A nanobody against a Zooshikella STAS/SEC14 domain protein

The starting design is a 118-residue nanobody resting against a mostly helical face of its target, a STAS/SEC14 domain-containing protein from Zooshikella, of which the sequence here may be one domain. Every structure and binding effect described is a computational prediction, not a measurement.

Starting design: QVQLQESGGGLVQAGGSLRLSCAASGYTFGIDIMGWYRQAPGKEREFVAAINRLGIPLYADSVKGRFTISRDNAKNTVYLQMNSLKPEDTAVYYCAAKVLDPYDRTYWGQGTQVTVSS

Target: MKNDPVLKRIKATFDPQLQYIQVEAVEIDSHLLRHARKKVLKACQQNNNYRLLVFLKEMGESVHQNAMDYYSFATSFFSEGFPQNTQIAIITTPTNYGAESVTRIAKDRRVNIKLFYEEQEAKKWLLGKT

Numbering runs sequentially along each chain, without an antibody scheme. The binder's I33 (CDR1), Y37 and F47 (framework), A50 (CDR2), and A96 and K98 (CDR3) gather around the target's M68. Its I33 and CDR2 residues N52, I56 and L58 meet the target's Y71, while Y37, E44 and F47 hydrogen-bond to the target loop holding H64 and Q65. Binder K98 forms a salt bridge with target D69, and binder D104 with target R34.

Trial 1 is I33Q+K98E, predicted to be a far worse binder than the starting design. Binder I33 lies against the target's M68, Y71 and S72, and glutamine makes that contact polar. Glutamate at 98 would face the target's D69 with a like charge. Either could hurt, but the variant has no reliable pose in which to check.

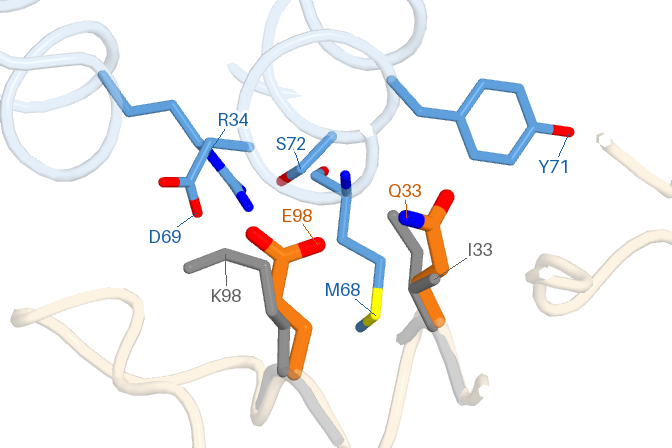
K98E and I33Q laid onto the earlier pose near target M68, D69 and Y71, with old side chains gray, new ones orange and target residues blue. In every panel, a dashed line is a polar contact in that particular model; the text follows the consensus of the predictions, so the two can differ.

Trial 2 is I33K+L58S+A96P, and its predicted hold on the target is much looser. Lysine brings charge to a largely nonpolar contact, serine shortens the side chain resting on the target's Y71, and proline may distort the backbone beside the target's M68. With no dependable placement, these remain guesses.

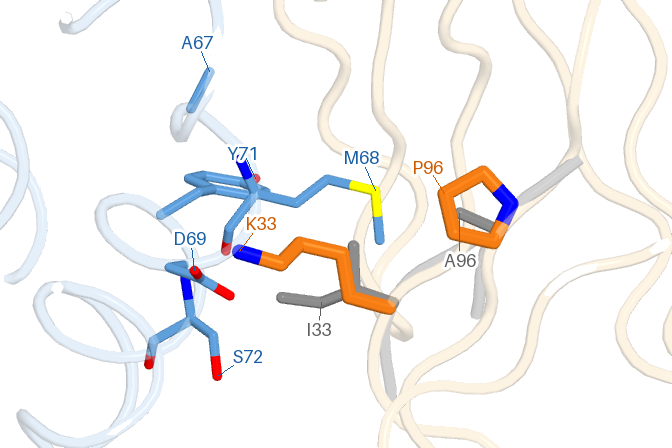
I33K and A96P laid onto the earlier pose near target A67, M68 and Y71.

In trial 3, with D32Y+I56N+P102M+D104N, the binder is predicted to bind far more loosely. Binder D32 and P102 only graze the target, I56 bonds to target Y71 through its backbone, and D104 pairs with target R34. The new pose is uncertain, though removing both aspartates near that arginine could plausibly cost attraction.

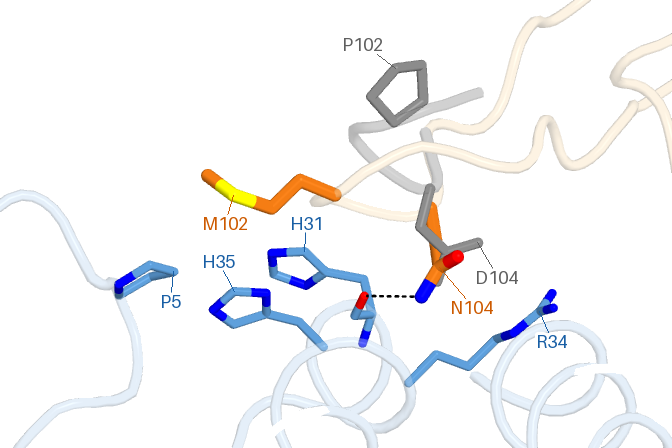
D104N and P102M near target H31, R34 and H35.

Trial 4, D32L+G35H+A96G+D104N, gives a much worse binder in the prediction. The same aspartates go. Histidine also adds bulk where binder G35 skirts the target's M68, and glycine removes the methyl group that A96 sets against it. No convincing complex emerges to separate these effects.

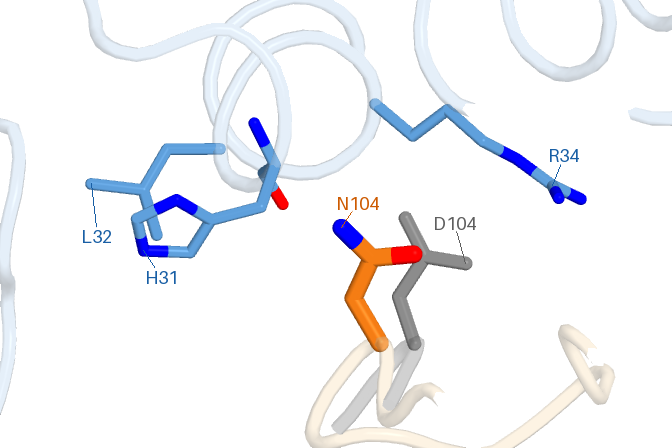
D104N laid onto the earlier pose near target H31, L32 and R34.

Trial 5 is I33V+L58S, and the computed hold is far looser, without a trustworthy pose. Valine is only one carbon shorter than isoleucine, while serine gives up most of leucine's nonpolar surface. Both original residues touch the target's Y71, suggesting that this ring needs close cover, though neither edit is tested alone.

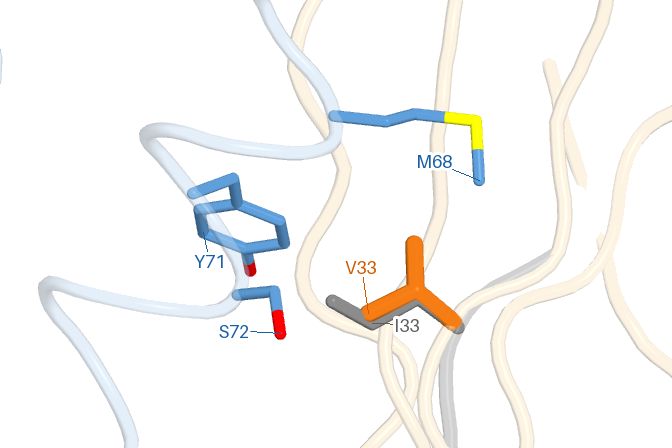
I33V laid onto the earlier pose near target M68, Y71 and S72.

In trial 6, D32Q+K98S is expected to make binding much looser. Glutamine removes a negative charge near the target's R34. Serine is probably too short to replace binder K98 against the target's M68 and S72, and cannot form its salt bridge with D69. The model finds no settled arrangement.

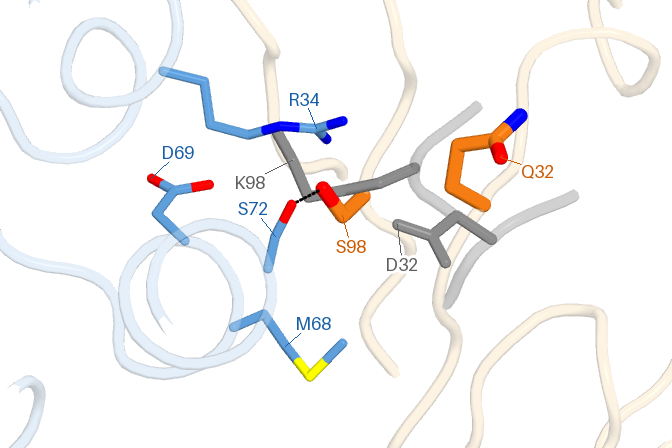
K98S and D32Q near target R34, M68, D69 and S72.

Trial 7 is I33S+K98V+P102Y+D104H, a worse binder by prediction. It shrinks both binder side chains that span the target's M68 and S72, removes the charge pairs with target D69 and R34, and adds a ring at the interface's edge. The pose is doubtful, and the old contacts do not explain why the setback is smaller than the earlier ones.

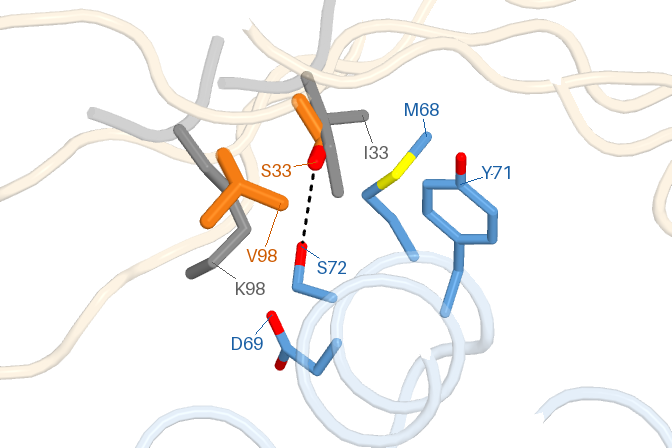
I33S and K98V near target M68, D69, Y71 and S72.

Trial 8, L58D+K98G, has a far looser predicted hold. Aspartate puts a charge where leucine meets the target's Y71, and glycine leaves no side chain to cover the target's M68 and S72. Lost packing is a reasonable explanation, but there is no credible pose to confirm it. The starting design is still the best design so far.

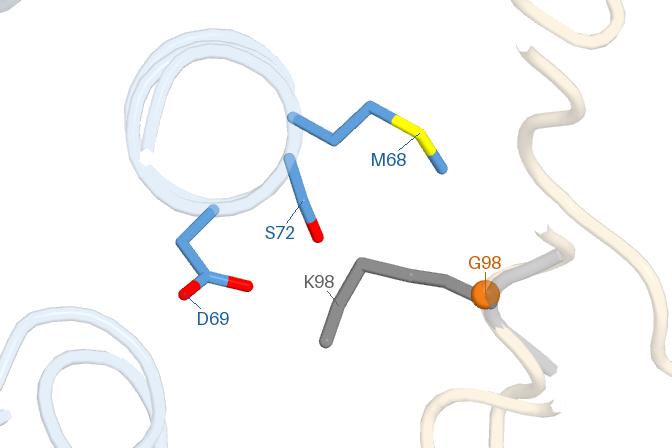
K98G laid onto the earlier pose near target M68, D69 and S72.

In trial 9, with F29S+I56D+K98R, the binder is predicted to bind more tightly. Binder D56 keeps the backbone hydrogen bond to target Y71 and adds a salt bridge to target R109, which isoleucine could not make. Binder R98 still meets the target's M68 and D69 and now hydrogen-bonds to the backbone of its H31. Position 29 makes no steady contact in either form.

Elsewhere, binder Y103 settles against target P5 and H35, and binder Y37 bonds to the backbone of target A67. Binder F47 and A50 lose their packing on target M68, as D104 does on target R34. The new salt bridge is a likely contributor, though the edits share the credit. All three carry forward as the best design so far.

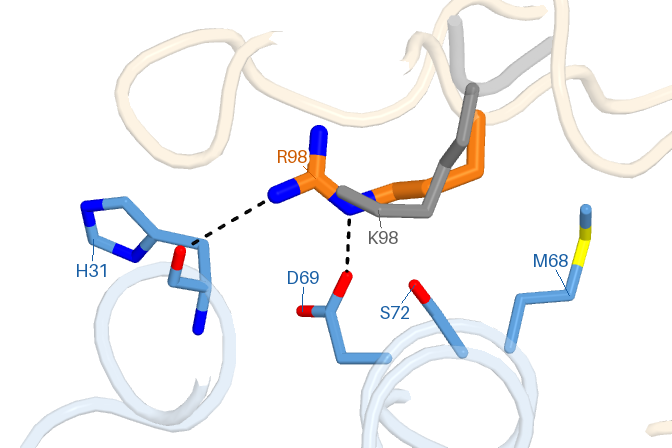
K98R near target H31, M68, D69 and S72.

Trial 10 is G35E+A96G+Y103F+T106P, predicted to be a far worse binder than the best design so far. Phenylalanine lacks the hydroxyl with which binder Y103 probably bonds to target H35. Glutamate crowds a charge toward the target's M68, glycine withdraws packing from it, and proline constrains CDR3 near target D69. Without a reliable pose, the cause stays open.

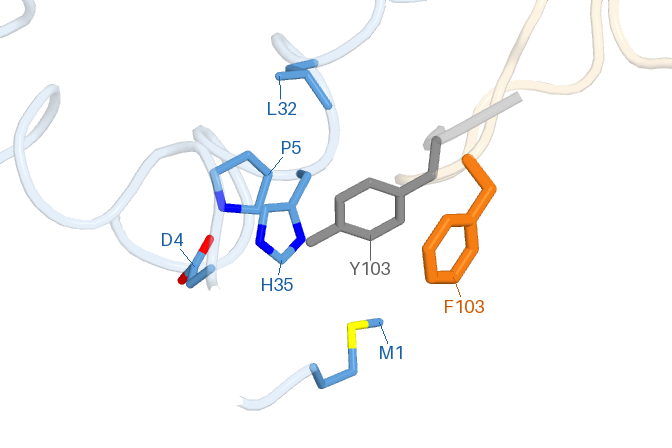
Y103F laid onto the earlier pose near target P5, L32 and H35.

Trial 11, I51Y+P57M+P102Y, has a much looser modelled hold. Binder I51 and P57 only brush the target's Y71, and P102 now rests on the target's H35. All three replacements are larger and might crowd the site or reshape the loops, but the variant cannot be placed with any certainty.

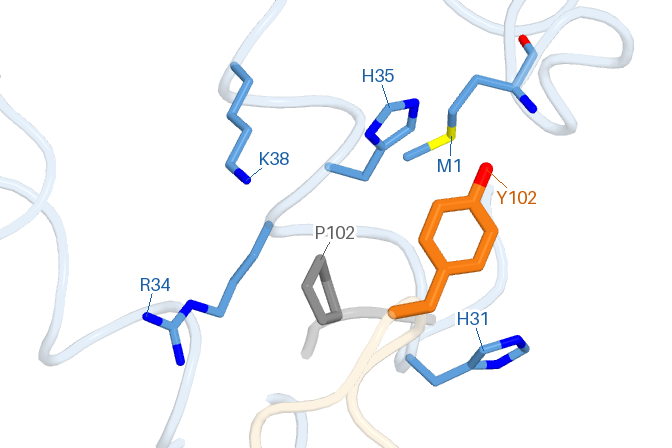
P102Y laid onto the earlier pose near target H31, R34, H35 and K38.

In trial 12, I33N+L58W+Y103N is predicted to loosen binding. Asparagines replace the binder's nonpolar contact with target M68 and Y71 and its ring against target P5 and H35. Tryptophan may be too large for the spot L58 now occupies against target Y71 and I105. The pose is again unresolved.

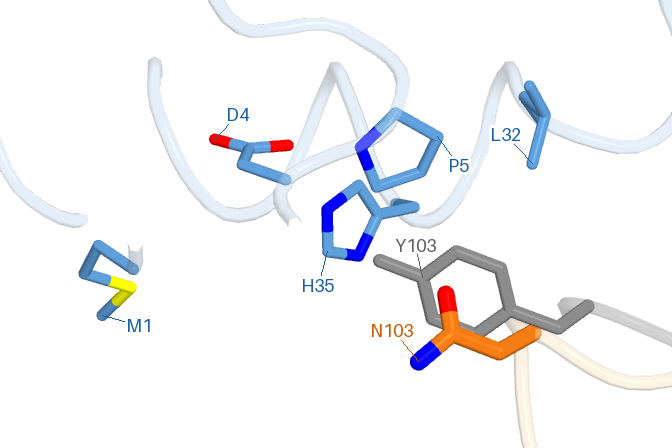
Y103N near target P5, L32 and H35.

Trial 13 is P57T+L100P, a better binder in the prediction. Binder T57 makes a backbone hydrogen bond to target R109, perhaps because replacing proline frees the backbone to turn. Binder P100 just reaches target R34, where leucine had no steady contact. Binder D56 adds packing and further hydrogen bonding to target Y71, and F47 returns to target M68, while R98 lets go of target H31. A closer fit around Y71 and R109 may explain the gain. Both edits join the best design so far.

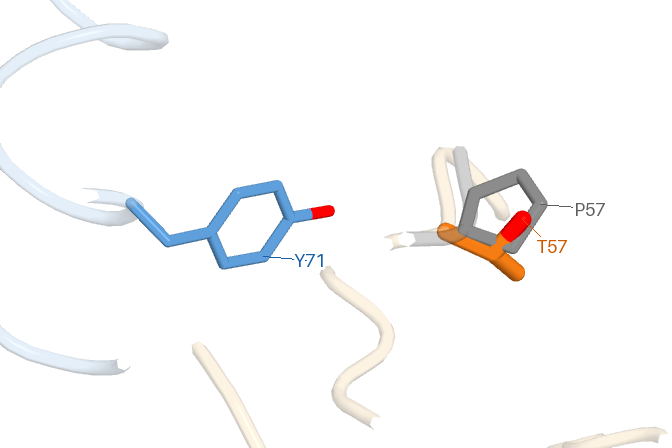
P57T near target Y71.

Trial 14 is N52A+R98L+P100R, and its predicted hold is far looser. Position 52 only grazes target Y71 before and after. Binder L98 still lies against target M68 and D69, without the salt bridge. Binder R100 presses on the target's R34, positive charge beside positive charge, which is the likeliest liability. Binder D32 gains a hydrogen bond to target S72, but CDR2 loses A50's packing and a D56 hydrogen bond at target Y71, along with T57's bond to target R109.

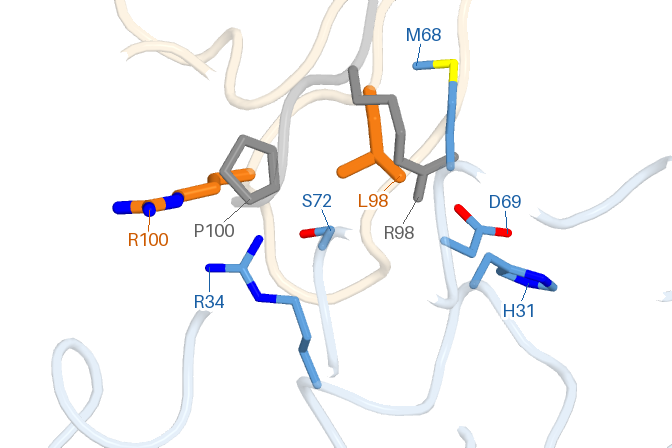
R98L and P100R near target R34, M68 and D69.

In trial 15, with L54D+R98L+V99A+R105Q, the binder is expected to bind more tightly. Binder L98 gives up the salt bridge to target D69 and lies against target M68 and S72, while P100 now packs on target R34. Positions 54, 99 and 105 have no steady target contact, so the contacts explain the gain only partly. The salt bridge is evidently dispensable here, and R98L alone is unlikely to account for trial 14. All four edits enter the best design so far.

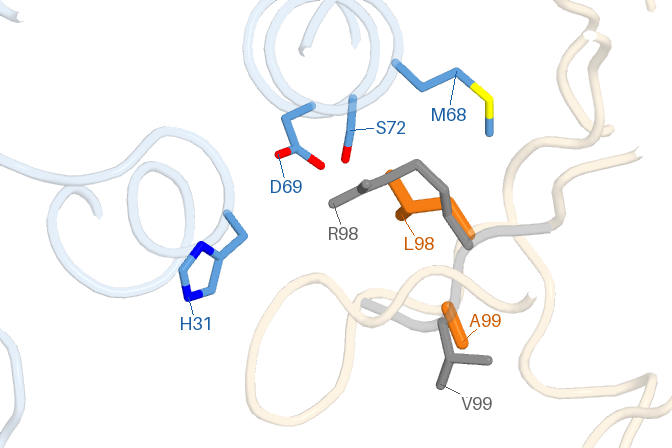
R98L and V99A near target H31, M68, D69 and S72.

Trial 16 is I51L+D56S+L98N+D104R, predicted to be a much worse binder. Binder S56 hydrogen-bonds to target Y71 and R109, but loses aspartate's salt bridge and packing. Binder N98 trades packing on target M68 and S72 for a hydrogen bond to target D69. Binder D104 has by now shifted onto target H31, backbone bonded to backbone, and R104 leaves the interface, as does L51. Binder T57 and L58 also lose target R109 and I105, respectively. The new hydrogen bonds apparently cannot repay these losses, and the edits are dropped.

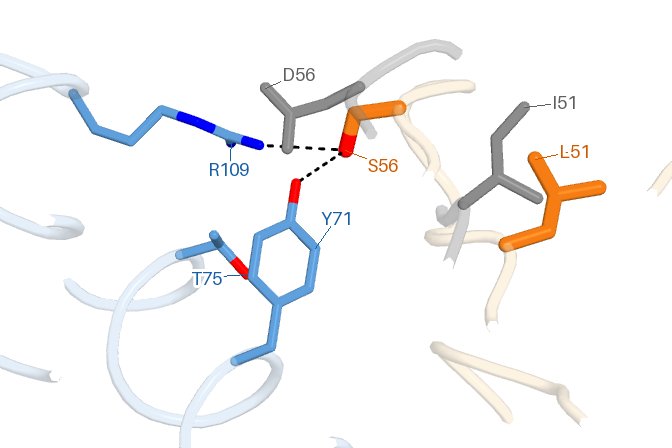
D56S and I51L near target Y71, T75 and R109.

The best design overall comes from trial 15 and carries F29S+L54D+I56D+P57T+K98L+V99A+L100P+R105Q. It is predicted to bind far better than the starting design, with moderate confidence in its modelled interface.

Final design: QVQLQESGGGLVQAGGSLRLSCAASGYTSGIDIMGWYRQAPGKEREFVAAINRDGDTLYADSVKGRFTISRDNAKNTVYLQMNSLKPEDTAVYYCAALAPDPYDQTYWGQGTQVTVSS

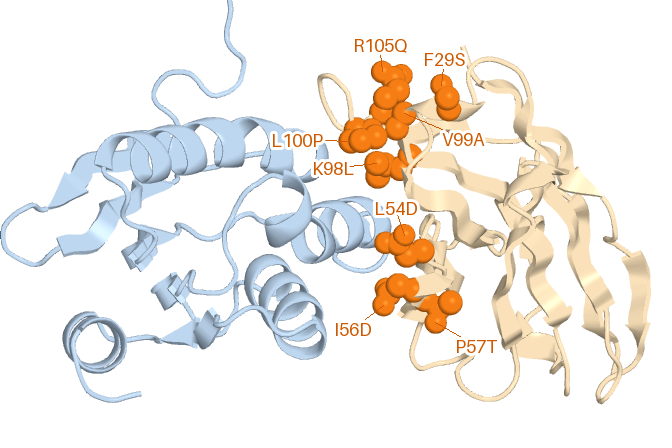
The whole final complex, with the target pale blue, the binder pale orange and side chains that differ from the start as orange spheres.

The predictions favor close, largely nonpolar cover over the target's M68 and Y71, supplied by binder I33, Y37, F47, A50, L58, A96 and L98, with Y37 and F47 also bonding to the backbone around the target's H64 and Q65. Position 98 appears to need enough side chain to cover M68, and either arginine or leucine can serve.

Around that center, they favor acidic partners for the target's arginines: binder D56 for R109, backed by the T57 backbone, and binder D32, which ends up in a salt bridge with R34. Binder P100 packs on R34 too, Y103 offers a ring to target P5, L32 and H35, and D104 holds target H31 despite a like charge nearby at D69.

They disfavor smaller or polar residues at binder 33 and 58, very small or acidic ones at 98, bulky or charged ones at 35, and positive charge beside the target's R34. Every trial combines edits, so these preferences are inferences from groups of changes.